Designing a minibinder for a Paenibacillus NlpC/P60 domain

Let us begin with a phenylalanine. It sits on a loop of our target, an NlpC/P60 domain-containing protein from Paenibacillus, and several side chains of a 71-residue minibinder gather around it. Every structure and every change in binding here is computed, not measured.

The target sequence: MKVQTEDNLTGYLSAKPKFTDYTSASLVQKQADALLAYGRTFNGTPYEFGASPGQTGTFDCSSFVKRLFADILSIELPRVSYVQAMQGTEVGLDELRPGDLLFFTSRGLPIGHVAIYAGNNKMLHTYSPKEGVHTEAFDGQWKTRFVTARRLF

The starting binder: MKRERAVELLKKYLGKPSPEYGSFEEMADIILKGEDLEEFAEFLSDNAGEEYTEEEILEELKEIVEEEENQ

This is the structural model for those sequences.
């Protein structure tokens, strides 16, 4: 990596690695903001059991996440939540940041639901036809059902 | 058979399978464990629309599962 420290320090303070780490954190934050902002444009989009990934008029939990990651981050996720849960790096609940994926038990499946952590103990997802795409608190039943969190970027 | 009855119920309320759950037969096997019937009833009711209440669907699910207990 090359940086503008060709301003040119004789002592190797060209600082590329340390300054790069700070810059990378800022870019990750911007990527997460874009992902969540895009996801919120779908607020209210209806849930469809087994929704086709080739359209955006409906979603199920994993097709919603797959669409967002493809469109904003150019990351191609698997279609199904339990396979999505194998991707990336596992992170603990105390390490969550916006854009991390949260995986849950669902309707008898050991993993059958996925949401996007939105920061501030909230998550963006769609779960059932009762309410389409929306943001809700990551608490109550969702803390009980939580299985793993994954960081893809 | 109990499994076939569960499959018929799933076809009735959902219409098509989902990649998330696999076939209706696989989903029926989950139902027959009997551990999540209220969650299934709510979900099936939401998918079936207003013609079928969650309570009616829950009772159907319980009847299917209880046949297993009499074997």

That ring is the target's Phe49, and the site extends over loops carrying its Arg107 and Pro129. Each step mutates the baseline, our best design so far. Mutated residues always belong to the binder, and the partners they touch belong to the target.

Step 1. We change Leu14 to Gly and Ile30 to Trp. The leucine rests against Phe49, the isoleucine against Gly108 and Leu109. Predicted affinity after these mutations is sharply reduced, and no reliable bound structure emerges. Glycine probably removes cover from Phe49 and loosens the first helix, while tryptophan may crowd the target loop.

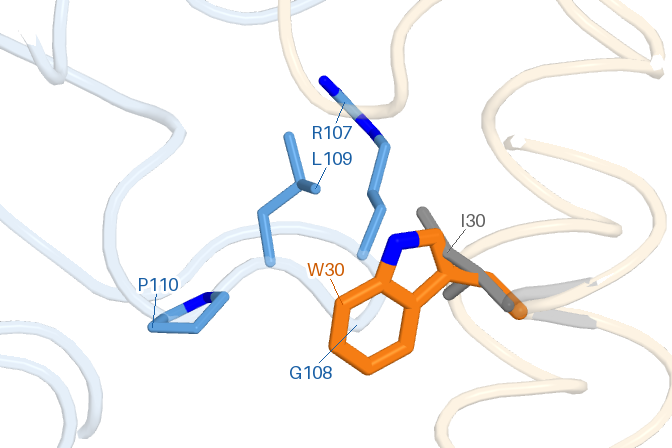
Ile30 to Trp, overlaid on the earlier pose near target Gly108 and Leu109, with the old side chain gray, the new one orange and target residues blue. Each close-up shows one of several predicted models, with close polar atoms joined by dashes; the text counts only contacts that most of the models share.

Step 2. Next come Lys16 to Trp, Tyr21 to Ser and Phe40 to Ser. The lysine forms a salt bridge with Glu48, the tyrosine touches Phe49, Arg107 and Leu109, and the phenylalanine meets Arg107. The model expects binding to fall steeply, and cannot place the binder with confidence. Losing a charge pair and two rings together plausibly strips away too much.

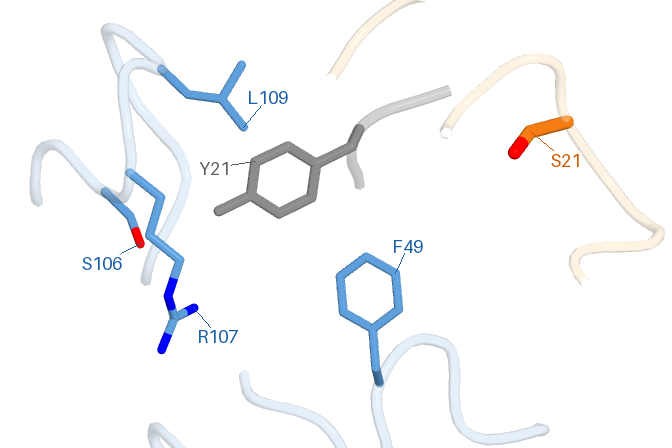
Tyr21 to Ser, overlaid on the earlier pose near target Phe49, Arg107 and Leu109.

Step 3. Now take Lys16 to Asn, giving up the Glu48 partner, and Asp46 to Glu, beside Pro129 and Lys130. In this variant, predicted recognition of the target is poorer than in the baseline, and the pose is uncertain. The missing salt bridge is one suspect, though the longer acid could also fit badly.

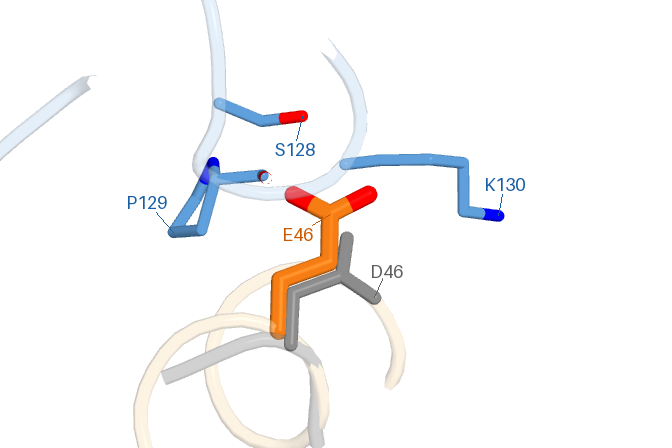
Asp46 to Glu, overlaid on the earlier pose near target Pro129 and Lys130.

Step 4. We try Pro19 to Phe and Phe43 to Trp. The proline touches Arg79, while Phe43 nestles among the target's Tyr47, Phe49, Arg107, Ser128 and Pro129. Computed affinity is greatly reduced, with no dependable pose. Tryptophan may overfill that space, or the binder's loop may need proline's stiffness.

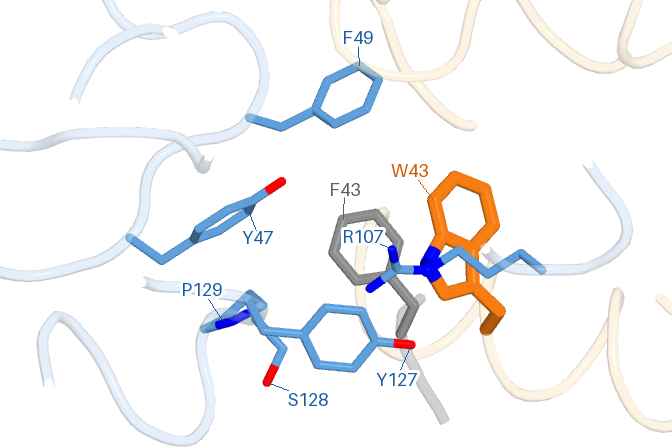
Phe43 to Trp among target Tyr47, Phe49, Arg107 and Pro129.

Step 5. Here are Ser18 to Asn, Glu20 to Asp and Tyr21 to Gln, all in one loop. Ser18 and Tyr21 both touch Phe49, and Glu20 hydrogen-bonds to Ser62 and Ser81. Binding is expected to drop a long way, and the model finds no convincing arrangement. Aspartate keeps the charge but, being one carbon shorter, may not reach the serines.

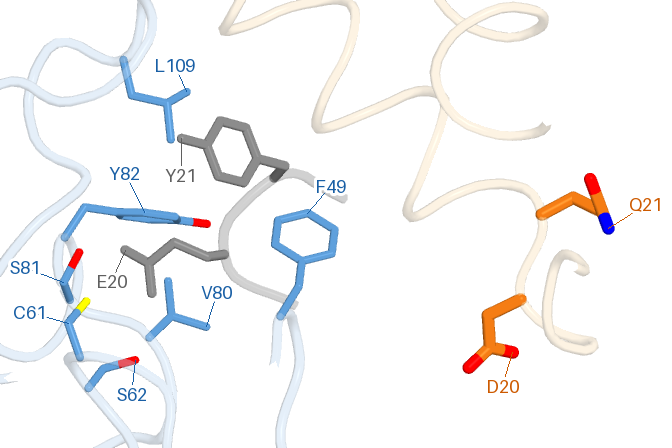
Glu20 to Asp and Tyr21 to Gln, overlaid on the earlier pose near target Phe49, Ser62 and Ser81.

Step 6. Consider Ile30 to Val, against Gly108 and Leu109, and Phe43 to Val, amid the target's Tyr47, Phe49 and Arg107. Modelled recognition is improved over the baseline, so both mutations carry forward. Val30 keeps only Gly108, and Val43 only Phe49 and Pro129. Meanwhile the binder's Tyr21 and Asp36 gain hydrogen bonds to the Arg107 backbone. Perhaps smaller side chains let the binder settle differently.

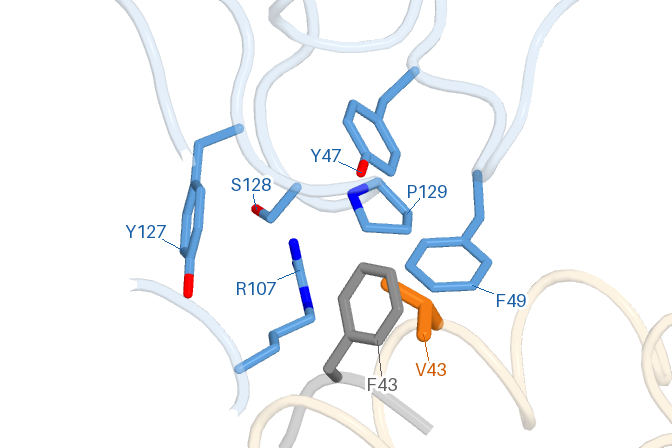
Phe43 to Val near target Tyr47, Phe49, Arg107 and Pro129.

Step 7. We make Glu35 to Asn, Val43 to Phe and Glu60 to Leu. Glu35 grazes Gly108, Val43 touches Phe49 and Pro129, and Glu60 has no lasting partner. Predicted affinity is improved, and this becomes the baseline. The ring recovers its former neighbours, while Asn35 and Leu60 make no stable contact. Refilling that space may help, but the mutations come together, so we cannot assign credit.

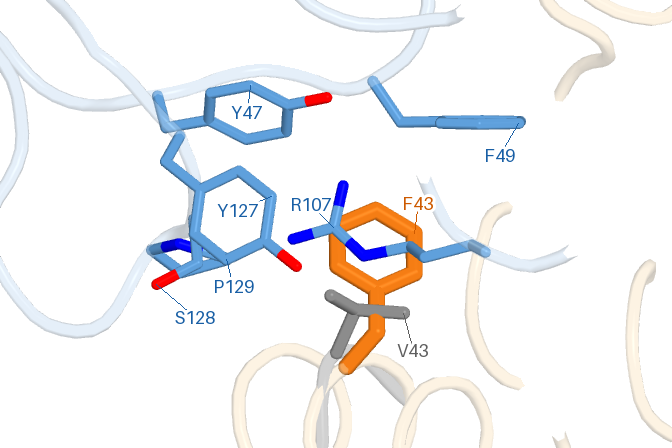
Val43 to Phe near target Tyr47, Phe49 and Pro129, with the old binder overlaid on the new pose.

Step 8. Now we change Pro19 to Asp, next to Arg79, and Glu20 to Tyr, at Ser62 and Ser81. The model expects binding to fall heavily and offers no trustworthy pose. A bulky phenol probably cannot stand in for a carboxylate between those serines, whatever aspartate might offer the arginine.

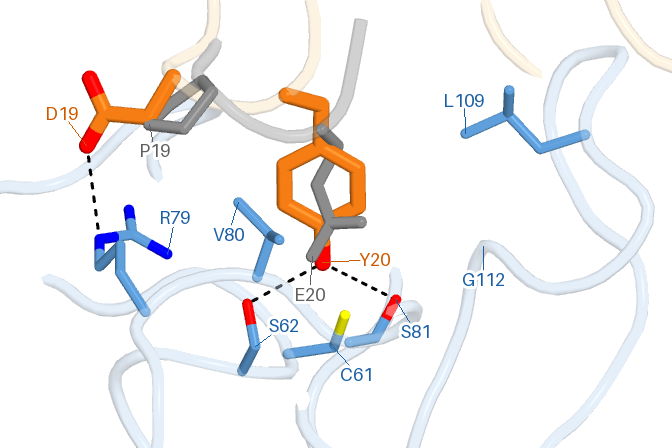
Glu20 to Tyr and Pro19 to Asp near target Ser62, Arg79 and Ser81.

Step 9. This set is Pro17 to Lys, Glu20 to Asp and Val30 to Pro. Pro17 brushes Phe49 and Gly50, Glu20 holds the serines, and Val30 meets Gly108. Predicted recognition is far poorer than in the baseline, and the placement is unresolved. Besides the shortened acid, a proline may distort the binder's second helix.

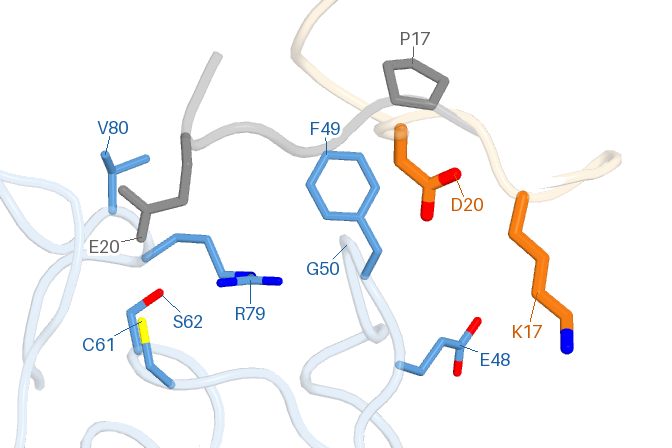
Glu20 to Asp and Pro17 to Lys, overlaid on the earlier pose near target Phe49, Gly50 and Ser62.

Step 10. We pair Glu20 to Asp, at the serines, with Phe43 to Arg, beside Phe49 and Arg107. Computed affinity is much reduced, again without a credible pose. The new arginine would bring like charge close to Arg107. Asp20 recurs in these losses, which casts suspicion on it, although it never appears alone.

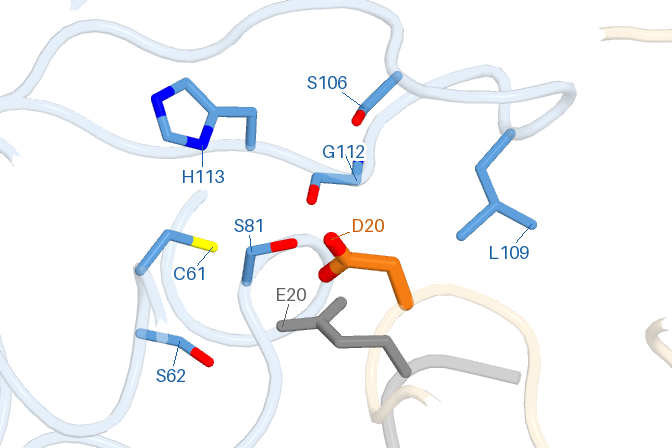
Glu20 to Asp, overlaid on the earlier pose near target Ser62, Ser81 and Gly112.

Step 11. Take Val30 to Asn, Phe40 to Pro and Asn47 to Phe, which touch Gly108, Arg107 and Pro129 respectively. The model expects binding to rise, and all three enter the baseline. Asn30 reaches Gly108 and Leu109, Pro40 hardly meets Arg107, and the binder's Phe47 lies against the target's Tyr47 and Pro129. The binder's Tyr21 also gains a hydrogen bond to Ser106. The added ring packing is an attractive explanation, though it is not tested separately.

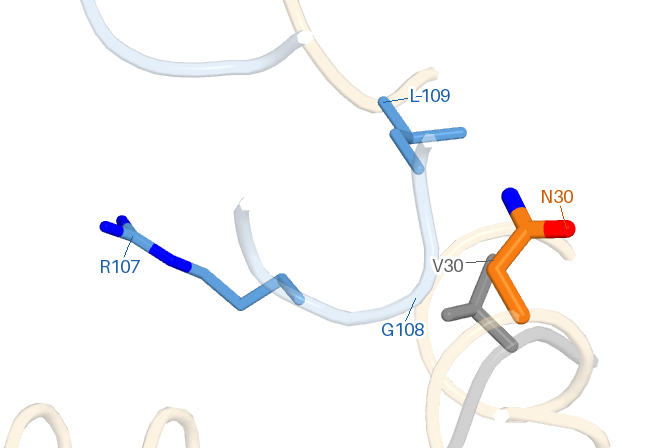
Val30 to Asn beside target Arg107, Gly108 and Leu109.

Step 12. Next are Asn30 to Asp, against Gly108 and Leu109, and Phe43 to Tyr, among the target's Tyr47, Phe49 and Tyr127. Modelled recognition is much poorer than in the baseline. Tyr43 adds a hydrogen bond to the target's Tyr47, but Asp30 loses Gly108, and the binder's Tyr21 loses its bonds to Ser106 and Gly112. One new hydrogen bond apparently does not repay the disturbance elsewhere.

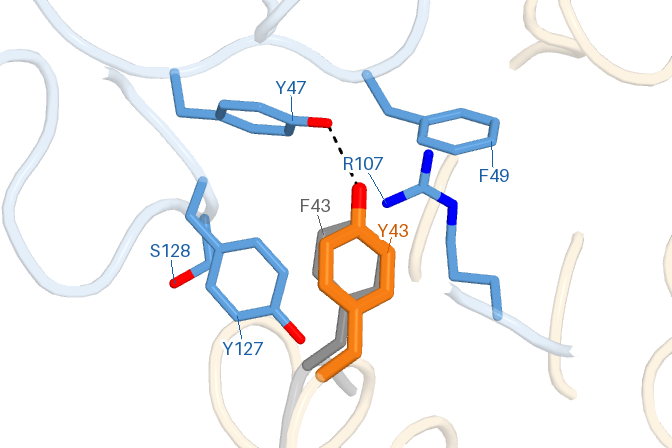
Phe43 to Tyr among target Tyr47, Phe49, Arg107 and Tyr127.

Step 13. We change Lys16 to Glu and Asn30 to Gln. The lysine pairs with Glu48 and touches Gly50, while the asparagine lies on Gly108 and Leu109. Predicted affinity is strongly reduced. Gln30 keeps both partners, whereas Glu16 merely skims Phe49. Turning a salt bridge into a meeting of acids is the likelier cause.

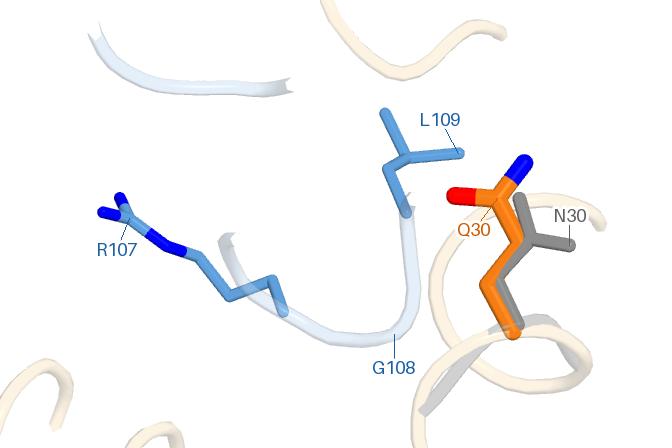
Asn30 to Gln beside target Arg107, Gly108 and Leu109.

Step 14. Here we have Tyr21 to Trp, Pro40 to Phe and Glu42 to Leu. Tyr21 hydrogen-bonds to Ser106 and the Gly112 backbone, Pro40 grazes Arg107, and Glu42 bonds to Gln141. Binding is expected to fall substantially. Trp21 bonds to the Arg107 backbone instead, Phe40 leans on Arg107, and Leu42 finds no steady partner. The extra bulk seems a poor trade for the lost polar contacts.

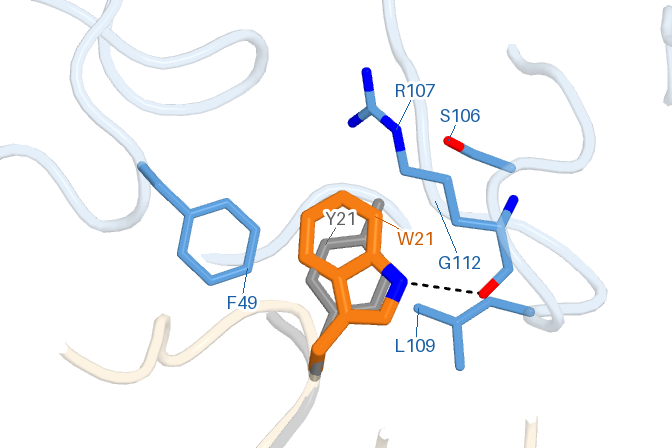
Tyr21 to Trp near target Phe49, Ser106, Arg107 and Gly112.

Step 15. Now come Lys16 to Arg at Glu48, Pro19 to Leu at Arg79, and Phe43 to Tyr beside Phe49. Predicted recognition is far below the baseline's, with no secure pose to inspect. Arginine preserves the charge, so the trouble may be its shape, the lost proline or the added hydroxyl.

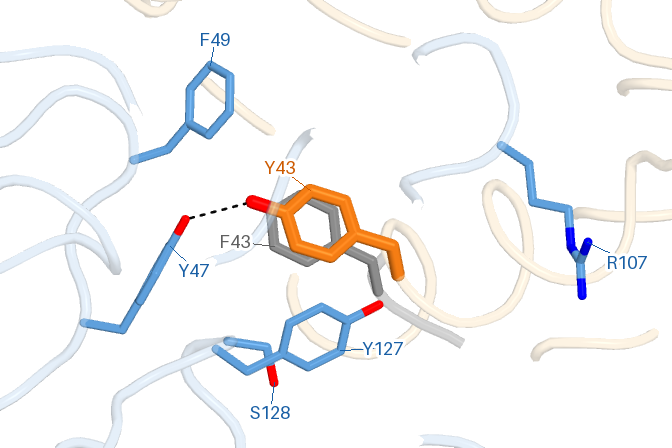
Phe43 to Tyr near target Tyr47, Phe49, Arg107 and Tyr127.

Step 16. We try Pro17 to Glu and Glu39 to Lys. The proline brushes Phe49 and Gly50. Glu39 forms a salt bridge with Arg107, hydrogen-bonds to its backbone and to Ser106 and Tyr127, and touches Arg145. Computed affinity is sharply reduced. Glu17 stays as peripheral as the proline, but Lys39 holds none of that network, probably because the target's arginines repel it.

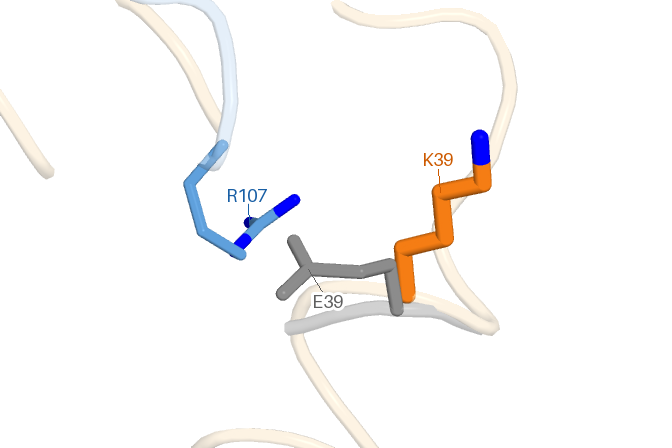
Glu39 to Lys near target Arg107, with the old binder overlaid on the new pose.

Step 17. Consider Leu14 to Ala, on Phe49, and Glu39 to Gln, at Ser106, Arg107 and Tyr127. The model expects binding to fall severely and cannot settle on a pose. Glutamine has the length but lacks the charge, and alanine likely covers less of Phe49.

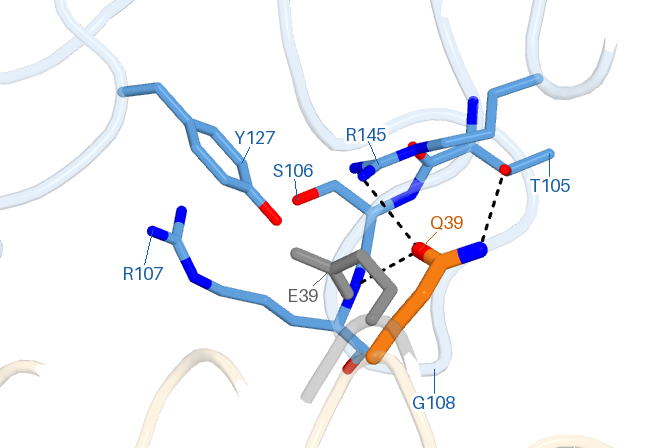
Glu39 to Gln near target Ser106, Arg107, Tyr127 and Arg145.

Step 18. We make Asp36 to Glu, Glu39 to Met and Pro40 to Thr. Asp36 now has no lasting partner, Glu39 holds its polar network, and Pro40 skims Arg107. Modelled recognition is poorer than in the baseline. Met39 simply rests on Arg107, Glu36 grazes Gly108, and Thr40 makes no stable contact. The binder's Asp46 gains salt bridges to Arg107 and Lys130, which may cushion the loss.

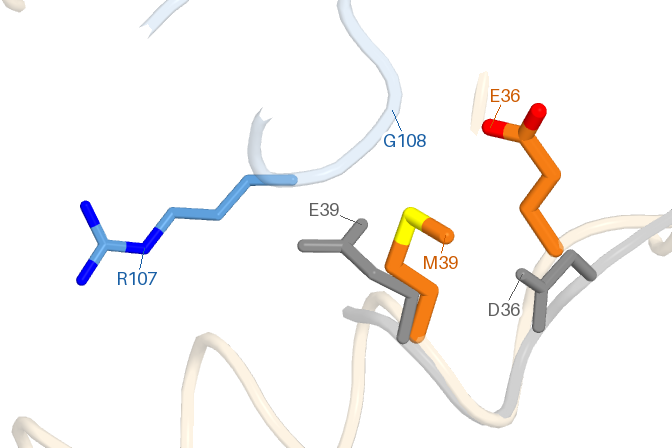
Glu39 to Met and Asp36 to Glu near target Arg107 and Gly108, with the old binder overlaid on the new pose.

Step 19. We change Glu20 to Gln, at Ser62 and Ser81, and Asn30 to Ile, on Gly108 and Leu109. Predicted affinity is greatly reduced. Ile30 keeps the same neighbours. Gln20 retains Ser81 and bonds to the Gly112 backbone but loses Ser62, while the binder's Tyr21 loses its bonds to Ser106 and Gly112. The neutral amide seems to unsettle the loop.

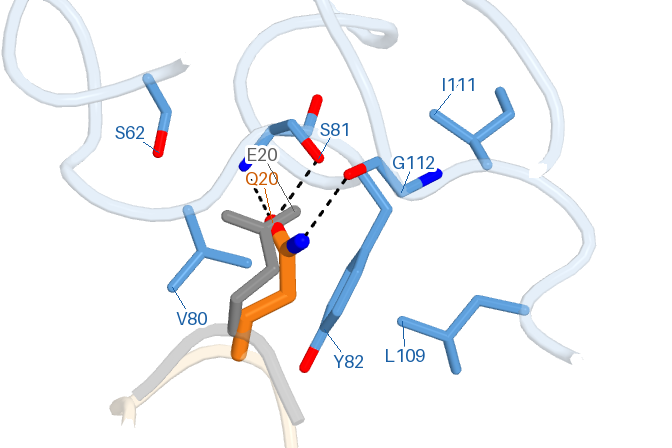
Glu20 to Gln near target Ser62, Ser81, Tyr82 and Gly112.

The best design, then, comes from step 11: MKRERAVELLKKYLGKPSPEYGSFEEMADNILKGNDLEEPAEFLSDFAGEEYTEEEILELLKEIVEEEENQ

It differs from the start by Ile30 to Asn, Glu35 to Asn, Phe40 to Pro, Asn47 to Phe and Glu60 to Leu. It is predicted to bind far better, with a confidently modelled interface.

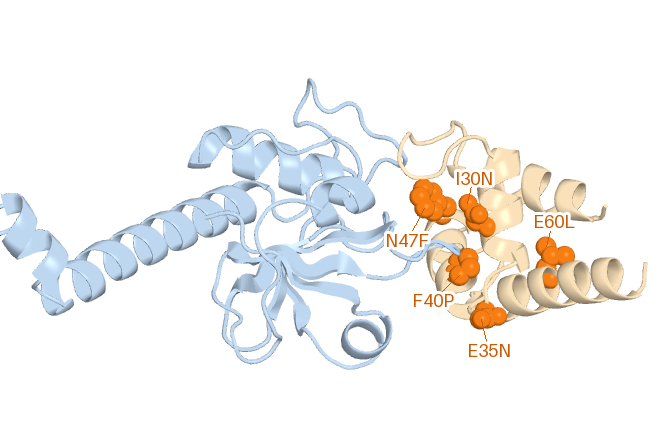
The final complex, with the target pale blue, the binder pale orange and side chains that differ from the start as orange spheres.

So what does this target want? Mutations always came in groups, so these preferences are inferences. The predictions favor glutamate at binder position 20, reaching the target's Ser62 and Ser81, and at 39, meeting its Ser106, Arg107 and Tyr127. They favor Lys16 opposite the target's Glu48, and the binder's Leu14, Tyr21 and Phe43 around the target's Phe49, with Tyr21 also bonding to Ser106. The binder's Phe47 extends the packing over the target's Tyr47 and Pro129.

Binder position 30 accommodates a compact valine or asparagine, position 43 can tolerate valine, and position 40 needs no ring. The predictions argue against shortening Glu20, removing the charge of either key glutamate, replacing Lys16 or Pro19, shrinking Leu14, or putting anything larger than phenylalanine at 43.